The target is a CoA-binding protein from Burkholderiaceae: MTVRNLDAVFQPKSVAVIGASQRAGSIGNMVWQRLIEGGFDGPLFAVNPRHAGEFAQFDGRPVVADAGDLPEAPTVALICTRPSTWPALVHRLGGMGTRAAIILGEVKNDEDRADLRHALAAARPHLLRIVGPGSLGA

The starting design is a 66-residue minibinder: EEEEEEEELSKEEKERRYKLFFAILYAIGEVFGLDEFLKYFLKEMPKEAREFFDKNWEEFLKENEQ

In silico complex, binder last:
């Protein structure tokens, strides 16, 4: 019948933004800023390869280079990176135990559609649900 | 009371997690458009989550819209 993995989305313990950014106008910046401004006082993680470092911070929170460097599997991952990164990210997050990945990037062409299809396939061996882009997954 | 059923989380912890969901929903709505997501998630929400949403979502939006 129905798998209830979406329950984790309604009561997430923690959230990671993959591709969190300080660049105004970017999806990664809009998502990160809205999460920060929402006043959440639990684990909120930033992943950005270019700005990671031992002392690097976005809004007082450490920035790591790779999802694999996070101290725990995020319950929900918001993926703001390019389609070519999605299959490997989903595979890694699924292997870590992440329960939902919400893909926020655009699918503009057939290559992007193939990347999305590969990401969906990467999720199947895990208890990871994919939401987006352009339509909702269940 | 040490019940190990569906209520092992405190009310405060449940509400904190629901508010993180609000932040996620708000962020998703910024990127994908809010109408379609609201229709989908409202129908999929468990009753407890929906009750919290109905009571608190509008105030959350006010606080985050300025």
């Amino acid at each position: 019948m129905t798998v209830r993995n979406l329950d984790a989305v309604f009561q997430p313990k923690s959230v990671a933004v993959i591709g969190a950014s300080q660049r105004a106008g970017s999806i990664g910046n809009m998502v990160w800023q809205r999460l920060i401004e929402g006043g959440f006082d639990g684990p909120l993680f930033a992943v950005n390869p270019r700005h990671a470092g031992e002392f690097a911070q976005f809004d007082g929170r450490p920035v790591v280079a790779d999802a694999g460097d996070l101290p725990e599997a995020p319950t929900v991952a918001l993926i703001c990176t390019r389609p070519s990164t999605w299959p490997a990210l989903v595979h890694r997050l699924g292997g870590m135990g992440t329960r939902a990945a919400i893909i926020l990037g655009e699918v503009k062409n057939d290559e992007d559609r193939a990347d999305l299809r590969h990401a969906l396939a990467a999720a199947r061996p895990h208890l990871l649900r994919i939401v987006g882009p352009g339509s909702l997954g269940a | 009371e040490e019940e190990e059923e569906e209520e092992e989380l405190s009310k405060e912890e449940k509400e904190r997690r629901y508010k993180l969901f609000f932040a996620i929903l708000y962020a998703i709505g910024e990127v994908f458009g809010l109408d379609e997501f609201l229709k989908y998630f409202l129908k999929e929400m468990p009753k407890e989550a929906r009750e919290f949403f109905d009571k608190n979502w509008e105030e959350f939006l006010k606080e985050n819209e300025q």

The site is a largely hydrophobic surface that includes the target's Phe10, Val15, Val31, Val76, Ile102 and Leu104, along with charged residues such as Lys13, Arg34 and Asp41. The binder lays its first helix across it, while its second helix and the following loop gather around the target's Phe10. All structures and changes in binding described here are computed, not measured.

Each design makes its swaps in the best binder so far, called the parent.

What happens with p.Ile24Ser, in the binder's first helix?

Result: The design ranks far worse. The parent's Ile24 rests against the target's Val15 and Val76, and with serine the binder cannot be placed reliably. A small polar side chain probably leaves this greasy patch unfilled.

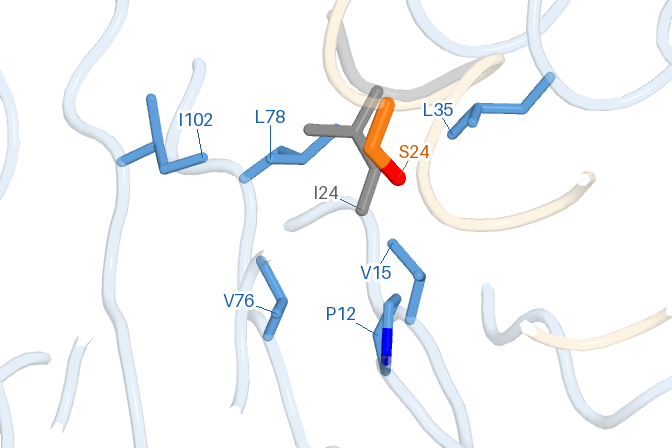
The p.Ile24Ser swap overlaid on the parent's pose, with the old side chain gray, the new one orange and target residues, including Val15 and Val76, blue. Only one of the repeated predictions is pictured each time, with dashes for its possible hydrogen bonds; some don't hold up in repeat predictions, and the text doesn't count them.

How does p.Phe32Ser fare, in the loop after that helix?

Result: It is predicted to boost binding, and this design becomes the parent. The binder's Phe32 touched the target's Leu104 and Pro133, whereas serine has no lasting partner. Elsewhere, binder Val31 gains contact with target Val31, and binder Phe37 with target Ile102 and Gly132, although binder Tyr26 loses its hydrogen bond to target Arg34. Removing the ring may let its neighbours settle closer.

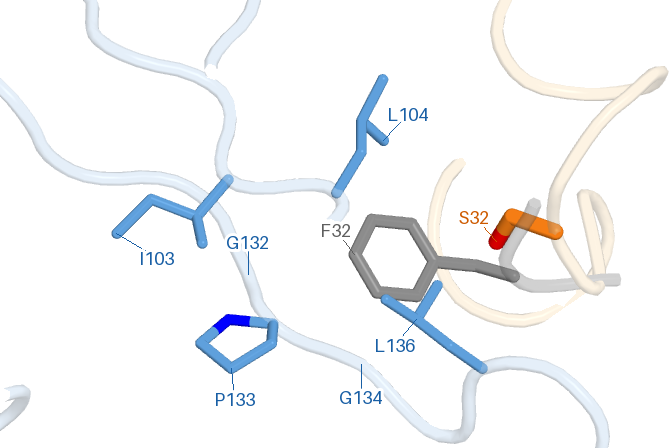
The p.Phe32Ser swap beside target Leu104, Gly132 and Pro133.

What does p.Arg17Tyr do in the first helix?

Result: It is predicted to diminish binding sharply. The binder's Arg17 lies along the target's Gln11 and Lys13, close to the lysine's positive charge. Tyrosine removes that pairing of like charges, yet no dependable binding mode emerges. A flexible side chain may suit this polar spot better than a stiff ring.

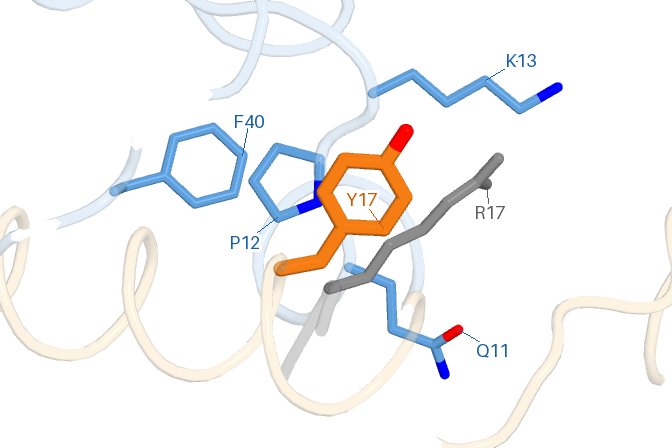
The p.Arg17Tyr swap with target Gln11, Pro12 and Lys13.

And p.Glu44Asn, in the second helix?

Result: The swap is predicted to be tolerated, ranking about level with the parent, and is not kept. The binder's Glu44 reaches the target's Leu6 and Phe10, while the shorter asparagine reaches only Leu6. Neither the charge nor the extra reach seems to matter much.

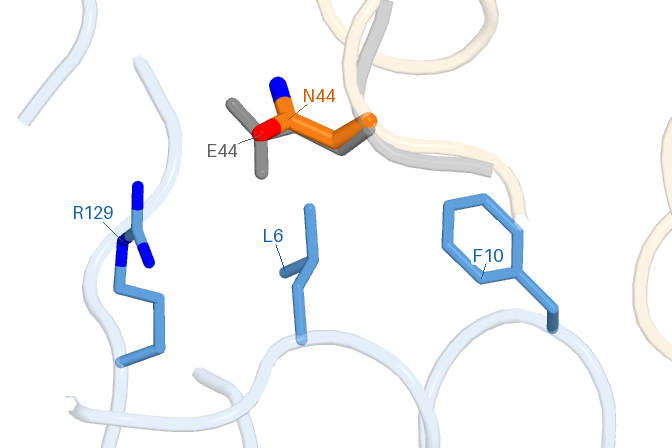
The p.Glu44Asn swap near target Leu6, Phe10 and Arg129.

What comes of pairing p.Tyr18Phe with p.Pro46Glu?

Result: The pair ranks far worse. In the parent, Tyr18 of the first helix meets target Gln11, and Pro46, in the loop after the second helix, meets target Phe10. The new design has no trustworthy placement. Putting a charge beside an aromatic ring is a plausible cost, but this design cannot separate it from the loss of the tyrosine hydroxyl.

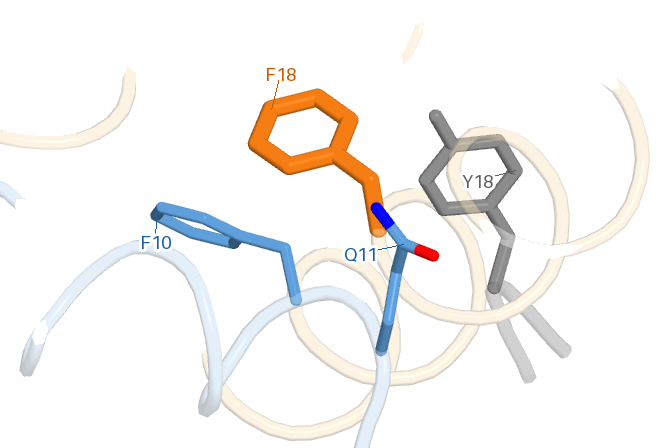
The p.Tyr18Phe swap overlaid on the parent's pose, with target Phe10 and Gln11.

How about p.Ile24Met together with p.Phe60Asn?

Result: The combination is predicted to be very damaging. The binder's Ile24 nestles among target Pro12, Val15 and Val76, and its Phe60, in the third helix, covers target Gly38. After the swaps, the binder's position is uncertain. Methionine is hydrophobic but lacks isoleucine's branched shape, and asparagine trades a ring for a small amide, so either could be responsible.

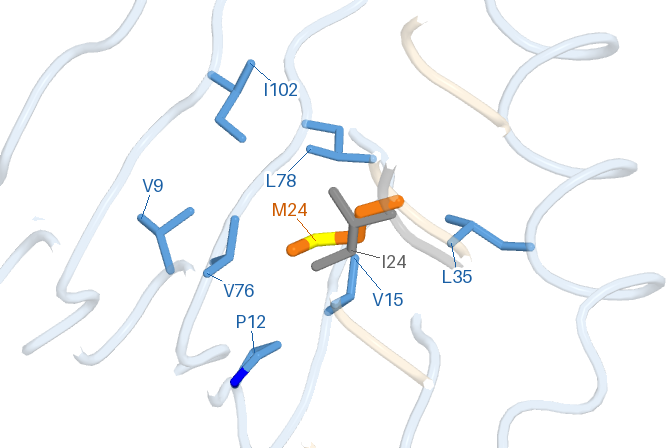
The p.Ile24Met swap among target Pro12, Val15 and Val76.

What follows from p.Phe21Arg, in the first helix?

Result: Predicted binding falls steeply. The binder's Phe21 sits against the target's Val9 and Phe10, and the arginine version yields no convincing complex. These nonpolar neighbours probably offer too little to make up for burying a charge.

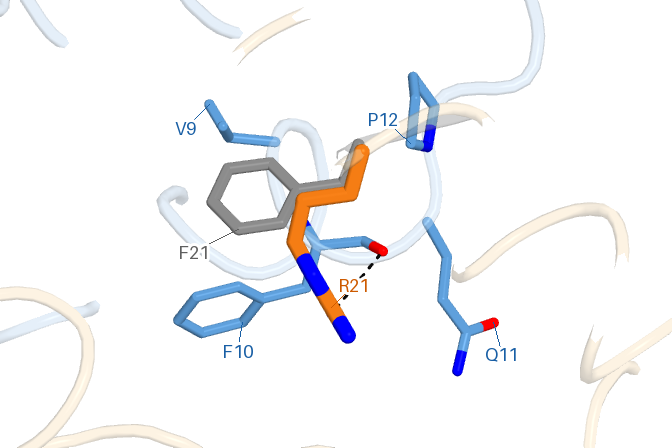
The p.Phe21Arg swap next to target Val9 and Phe10.

Where do the loop swaps p.Leu9Pro and p.Pro46Leu lead?

Result: This design ranks far below the parent. The binder's Leu9 only grazes target Gln11, while its Pro46 leans on target Phe10, and the altered binder cannot be positioned with any certainty. Proline restricts the backbone, so adding one or removing one could reshape a loop.

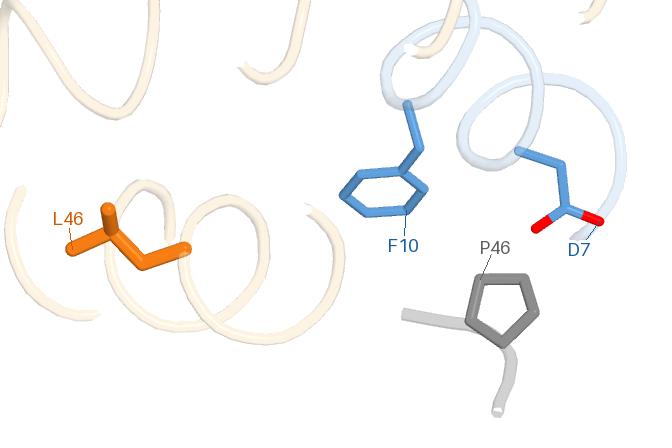
The p.Pro46Leu swap overlaid on the parent's pose, with target Asp7 and Phe10.

What is the effect of p.Met45Leu, just after the second helix?

Result: It is predicted to diminish binding greatly. Leucine touches the target's Phe10 as methionine did, and binder Ala23 even gains contact with target Gly38. The contacts do not explain the drop.

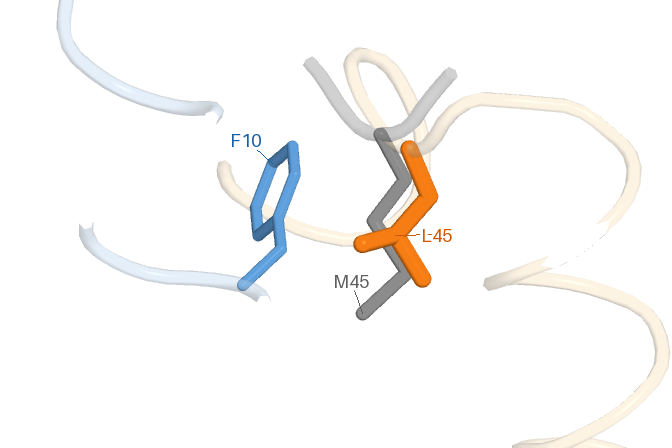
The p.Met45Leu swap beside target Phe10.

How does p.Pro46Arg do on its own?

Result: It ranks far worse. The parent's proline lies against target Phe10, and arginine leaves the complex poorly defined. This time the loss belongs to binder position 46 alone. Together with the glutamate and leucine designs, it suggests that proline's compact ring or its hold on the loop is hard to replace.

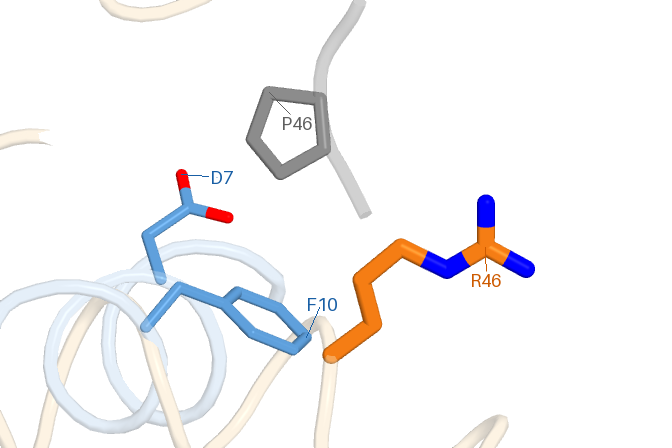
The p.Pro46Arg swap overlaid on the parent's pose, near target Asp7 and Phe10.

What if p.Ser32Tyr is combined with p.Tyr40Phe?

Result: The design ranks worse and is set aside. The new Tyr32 touches target Leu104 and hydrogen bonds to the backbone of target Leu104 and Gly105. In the binder's second helix, Phe40 keeps target Leu6 and Val131 and adds Leu136 and Gly137, but has no hydroxyl to bond with target Arg129.

Binder Ala27 gains target Arg34, while the contacts that binder Val31 and Phe37 acquired with Ser32 disappear. That fits the idea that a ring at position 32 holds its neighbours away, though the lost hydrogen bond could also be to blame.

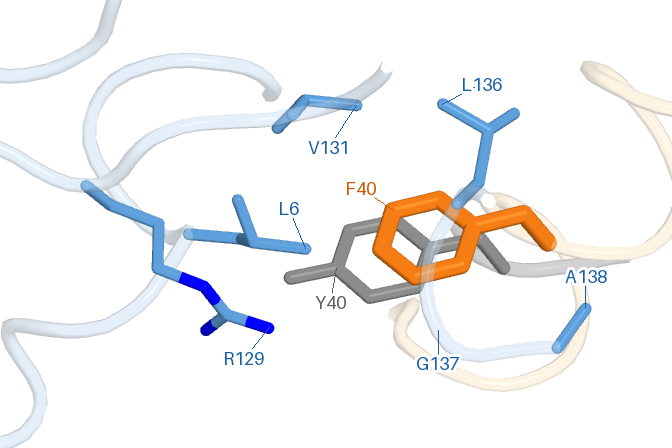
The p.Tyr40Phe swap among target Leu6, Arg129, Val131 and Leu136.

What about p.Ala23Gly with p.Pro46Glu?

Result: Together they are predicted to be highly damaging. The parent's Ala23 touches target Phe40 and its Pro46 touches target Phe10, but no reliable arrangement is found for this design. Glycine may loosen the first helix, although losing the proline could be enough by itself.

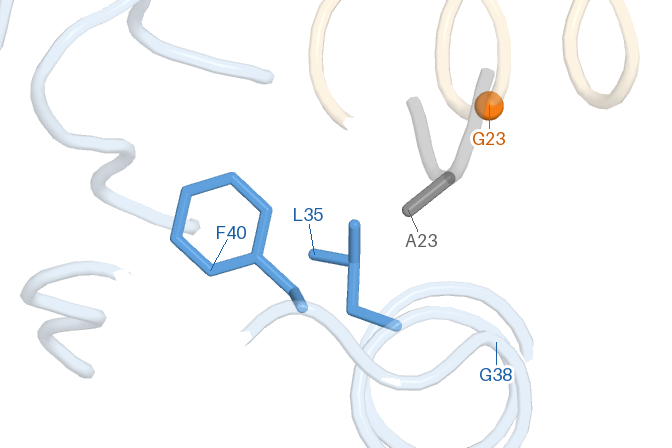
The p.Ala23Gly swap overlaid on the parent's pose, with target Leu35, Gly38 and Phe40.

How does the first helix take p.Glu30Ile?

Result: The swap is predicted to diminish binding severely. The binder's Glu30 lies against target Met30 and Arg34 and forms a salt bridge with the arginine. With isoleucine, where the binder sits becomes unclear. The charge pair probably helps anchor this end of the helix, a job a hydrocarbon cannot take over.

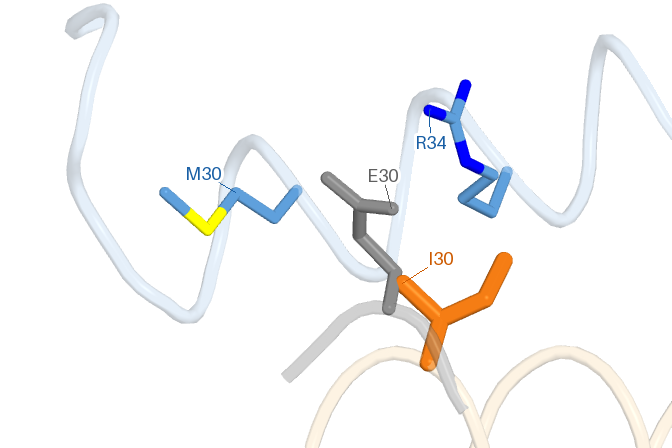
The p.Glu30Ile swap overlaid on the parent's pose, beside target Met30 and Arg34.

What do p.Tyr18Phe and p.Ala27Ile do together?

Result: They rank far worse than the parent. There, binder Tyr18 meets target Gln11, and binder Ala27 fits against target Val31 and Leu35. The new design has no credible fit. Isoleucine may be too bulky for a space that suits a methyl group, but neither swap is tested alone.

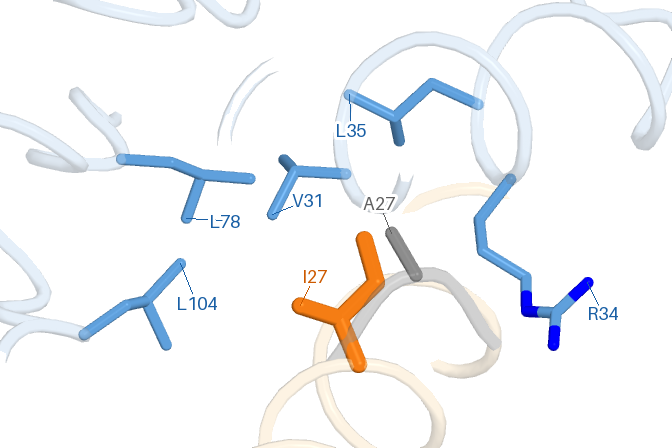
The p.Ala27Ile swap among target Val31, Arg34 and Leu35.

What happens with p.Tyr26Leu, also in the first helix?

Result: It is predicted to be advantageous, and the design becomes the parent. The tyrosine spanned target Arg34, Glu37 and Gly38, while leucine touches only Arg34. Farther away, binder Arg16 gains a hydrogen bond to the backbone of target Asp41, and binder Tyr18 and Ala49 both reach target Phe10. The smaller, helix-friendly leucine may let the whole binder seat itself better.

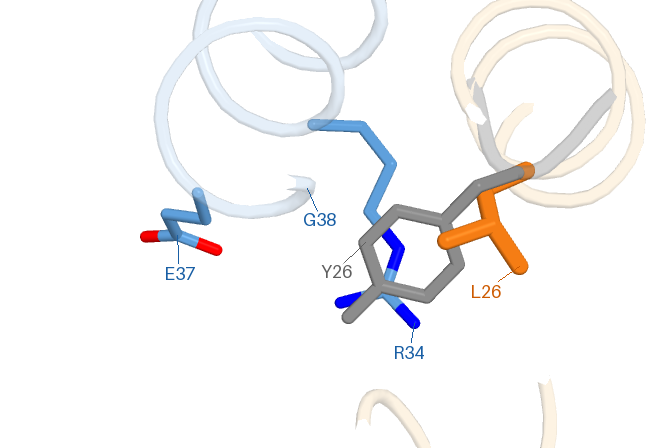
The p.Tyr26Leu swap with target Arg34, Glu37 and Gly38.

How does p.Phe41Tyr fare in the second helix?

Result: A large loss of binding is predicted. Tyrosine keeps the phenylalanine's contacts with target Leu6, Phe10 and Val131. However, binder Tyr18 loses target Phe10, and binder Phe37 loses target Gly132 and Gly134. The added hydroxyl probably fits poorly in this nonpolar cluster and shifts the surrounding interface.

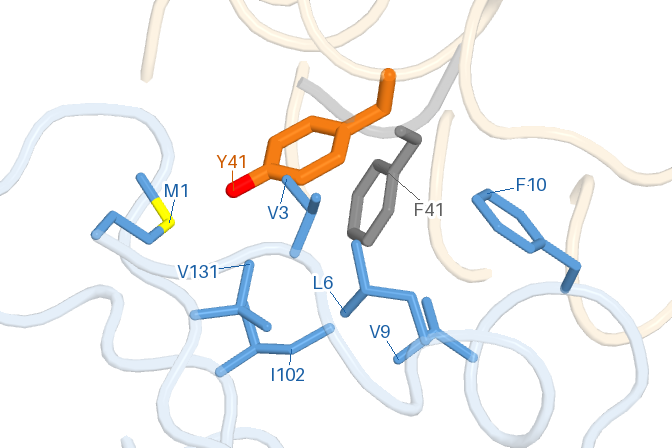
The p.Phe41Tyr swap among target Leu6, Phe10 and Val131.

And p.Gln66Asn, at the binder's C-terminus?

Result: Predicted binding is essentially unchanged, so the parent stays. Neither amide engages the target consistently, which probably explains the indifference. Binder Ala23 loses contact with target Phe40 at no apparent cost.

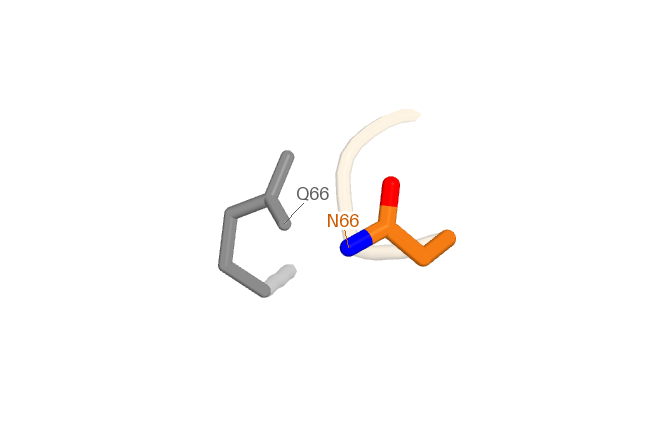
The p.Gln66Asn swap, with the parent overlaid on the new pose and no target residue near enough to draw.

What comes of p.Glu5Trp with p.Leu20Tyr?

Result: The pair is predicted to boost binding, and both swaps are kept. Binder position 5, in a loop, makes no persistent target contact before or after. In the first helix, Tyr20 retains leucine's contacts with target Pro12 and Phe40 and extends to target Asp41 and Gly42, hydrogen bonding to the aspartate and to the glycine's backbone.

Meanwhile, binder Ala23 trades target Phe40 for Gly38, binder Arg16 loses its bond to the backbone of target Asp41, and binder Phe37 loses target Gly134. Tyrosine's nonpolar ring and polar tip offer a plausible reason for the gain, but its share cannot be separated from the tryptophan's.

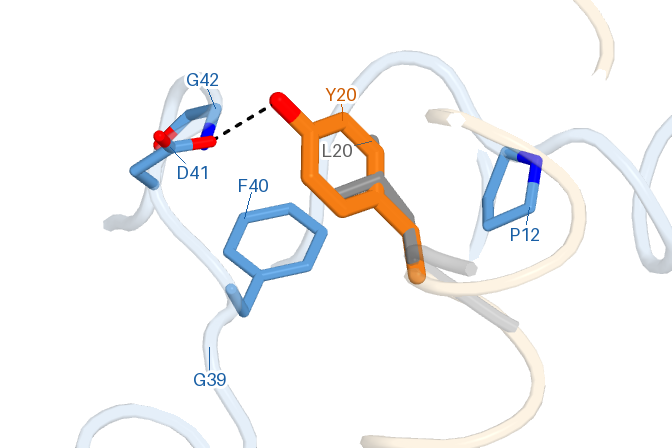
The p.Leu20Tyr swap beside target Pro12, Phe40, Asp41 and Gly42.

The best design overall carries p.Glu5Trp, p.Leu20Tyr, p.Tyr26Leu and p.Phe32Ser. It ranks far better than the start, and its interface is predicted with confidence.

Its sequence is: EEEEWEEELSKEEKERRYKYFFAILLAIGEVSGLDEFLKYFLKEMPKEAREFFDKNWEEFLKENEQ

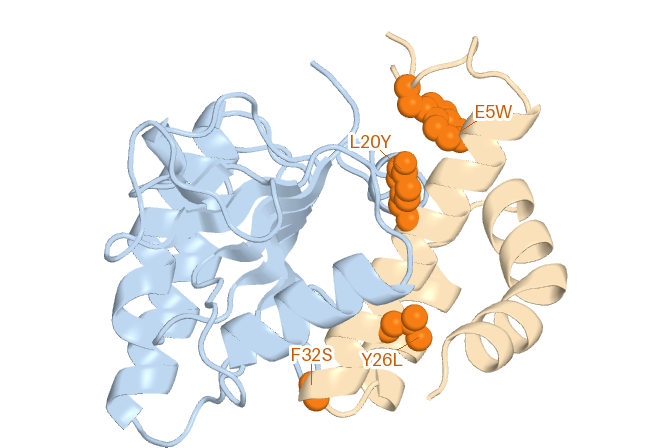
The final complex, with the target pale blue, the binder pale orange and the side chains that differ from the start as orange spheres.

Against this target, the predictions favor a closely fitted hydrophobic face on the binder's first helix: Phe21 against target Val9 and Phe10, branched Ile24 against target Val15 and Val76, and probably a small residue at position 27. Around the target's Phe10, they favor keeping the binder's Phe41, Met45 and Pro46. Even the modest changes of tyrosine at 41 or leucine at 45 are costly.

At the polar edges, they favor the binder's Arg17 beside target Gln11 and Lys13, and its Glu30 paired with target Arg34. Tyrosines at binder positions 20 and 40 can hydrogen bond to target Asp41 and Arg129 respectively, though the evidence for each comes from paired swaps. The predictions argue against new polar or charged groups in the hydrophobic core, and against assuming that more bulk helps: leucine at binder position 26 and serine at 32 each touch less of the target than the rings they replace, yet both rank better.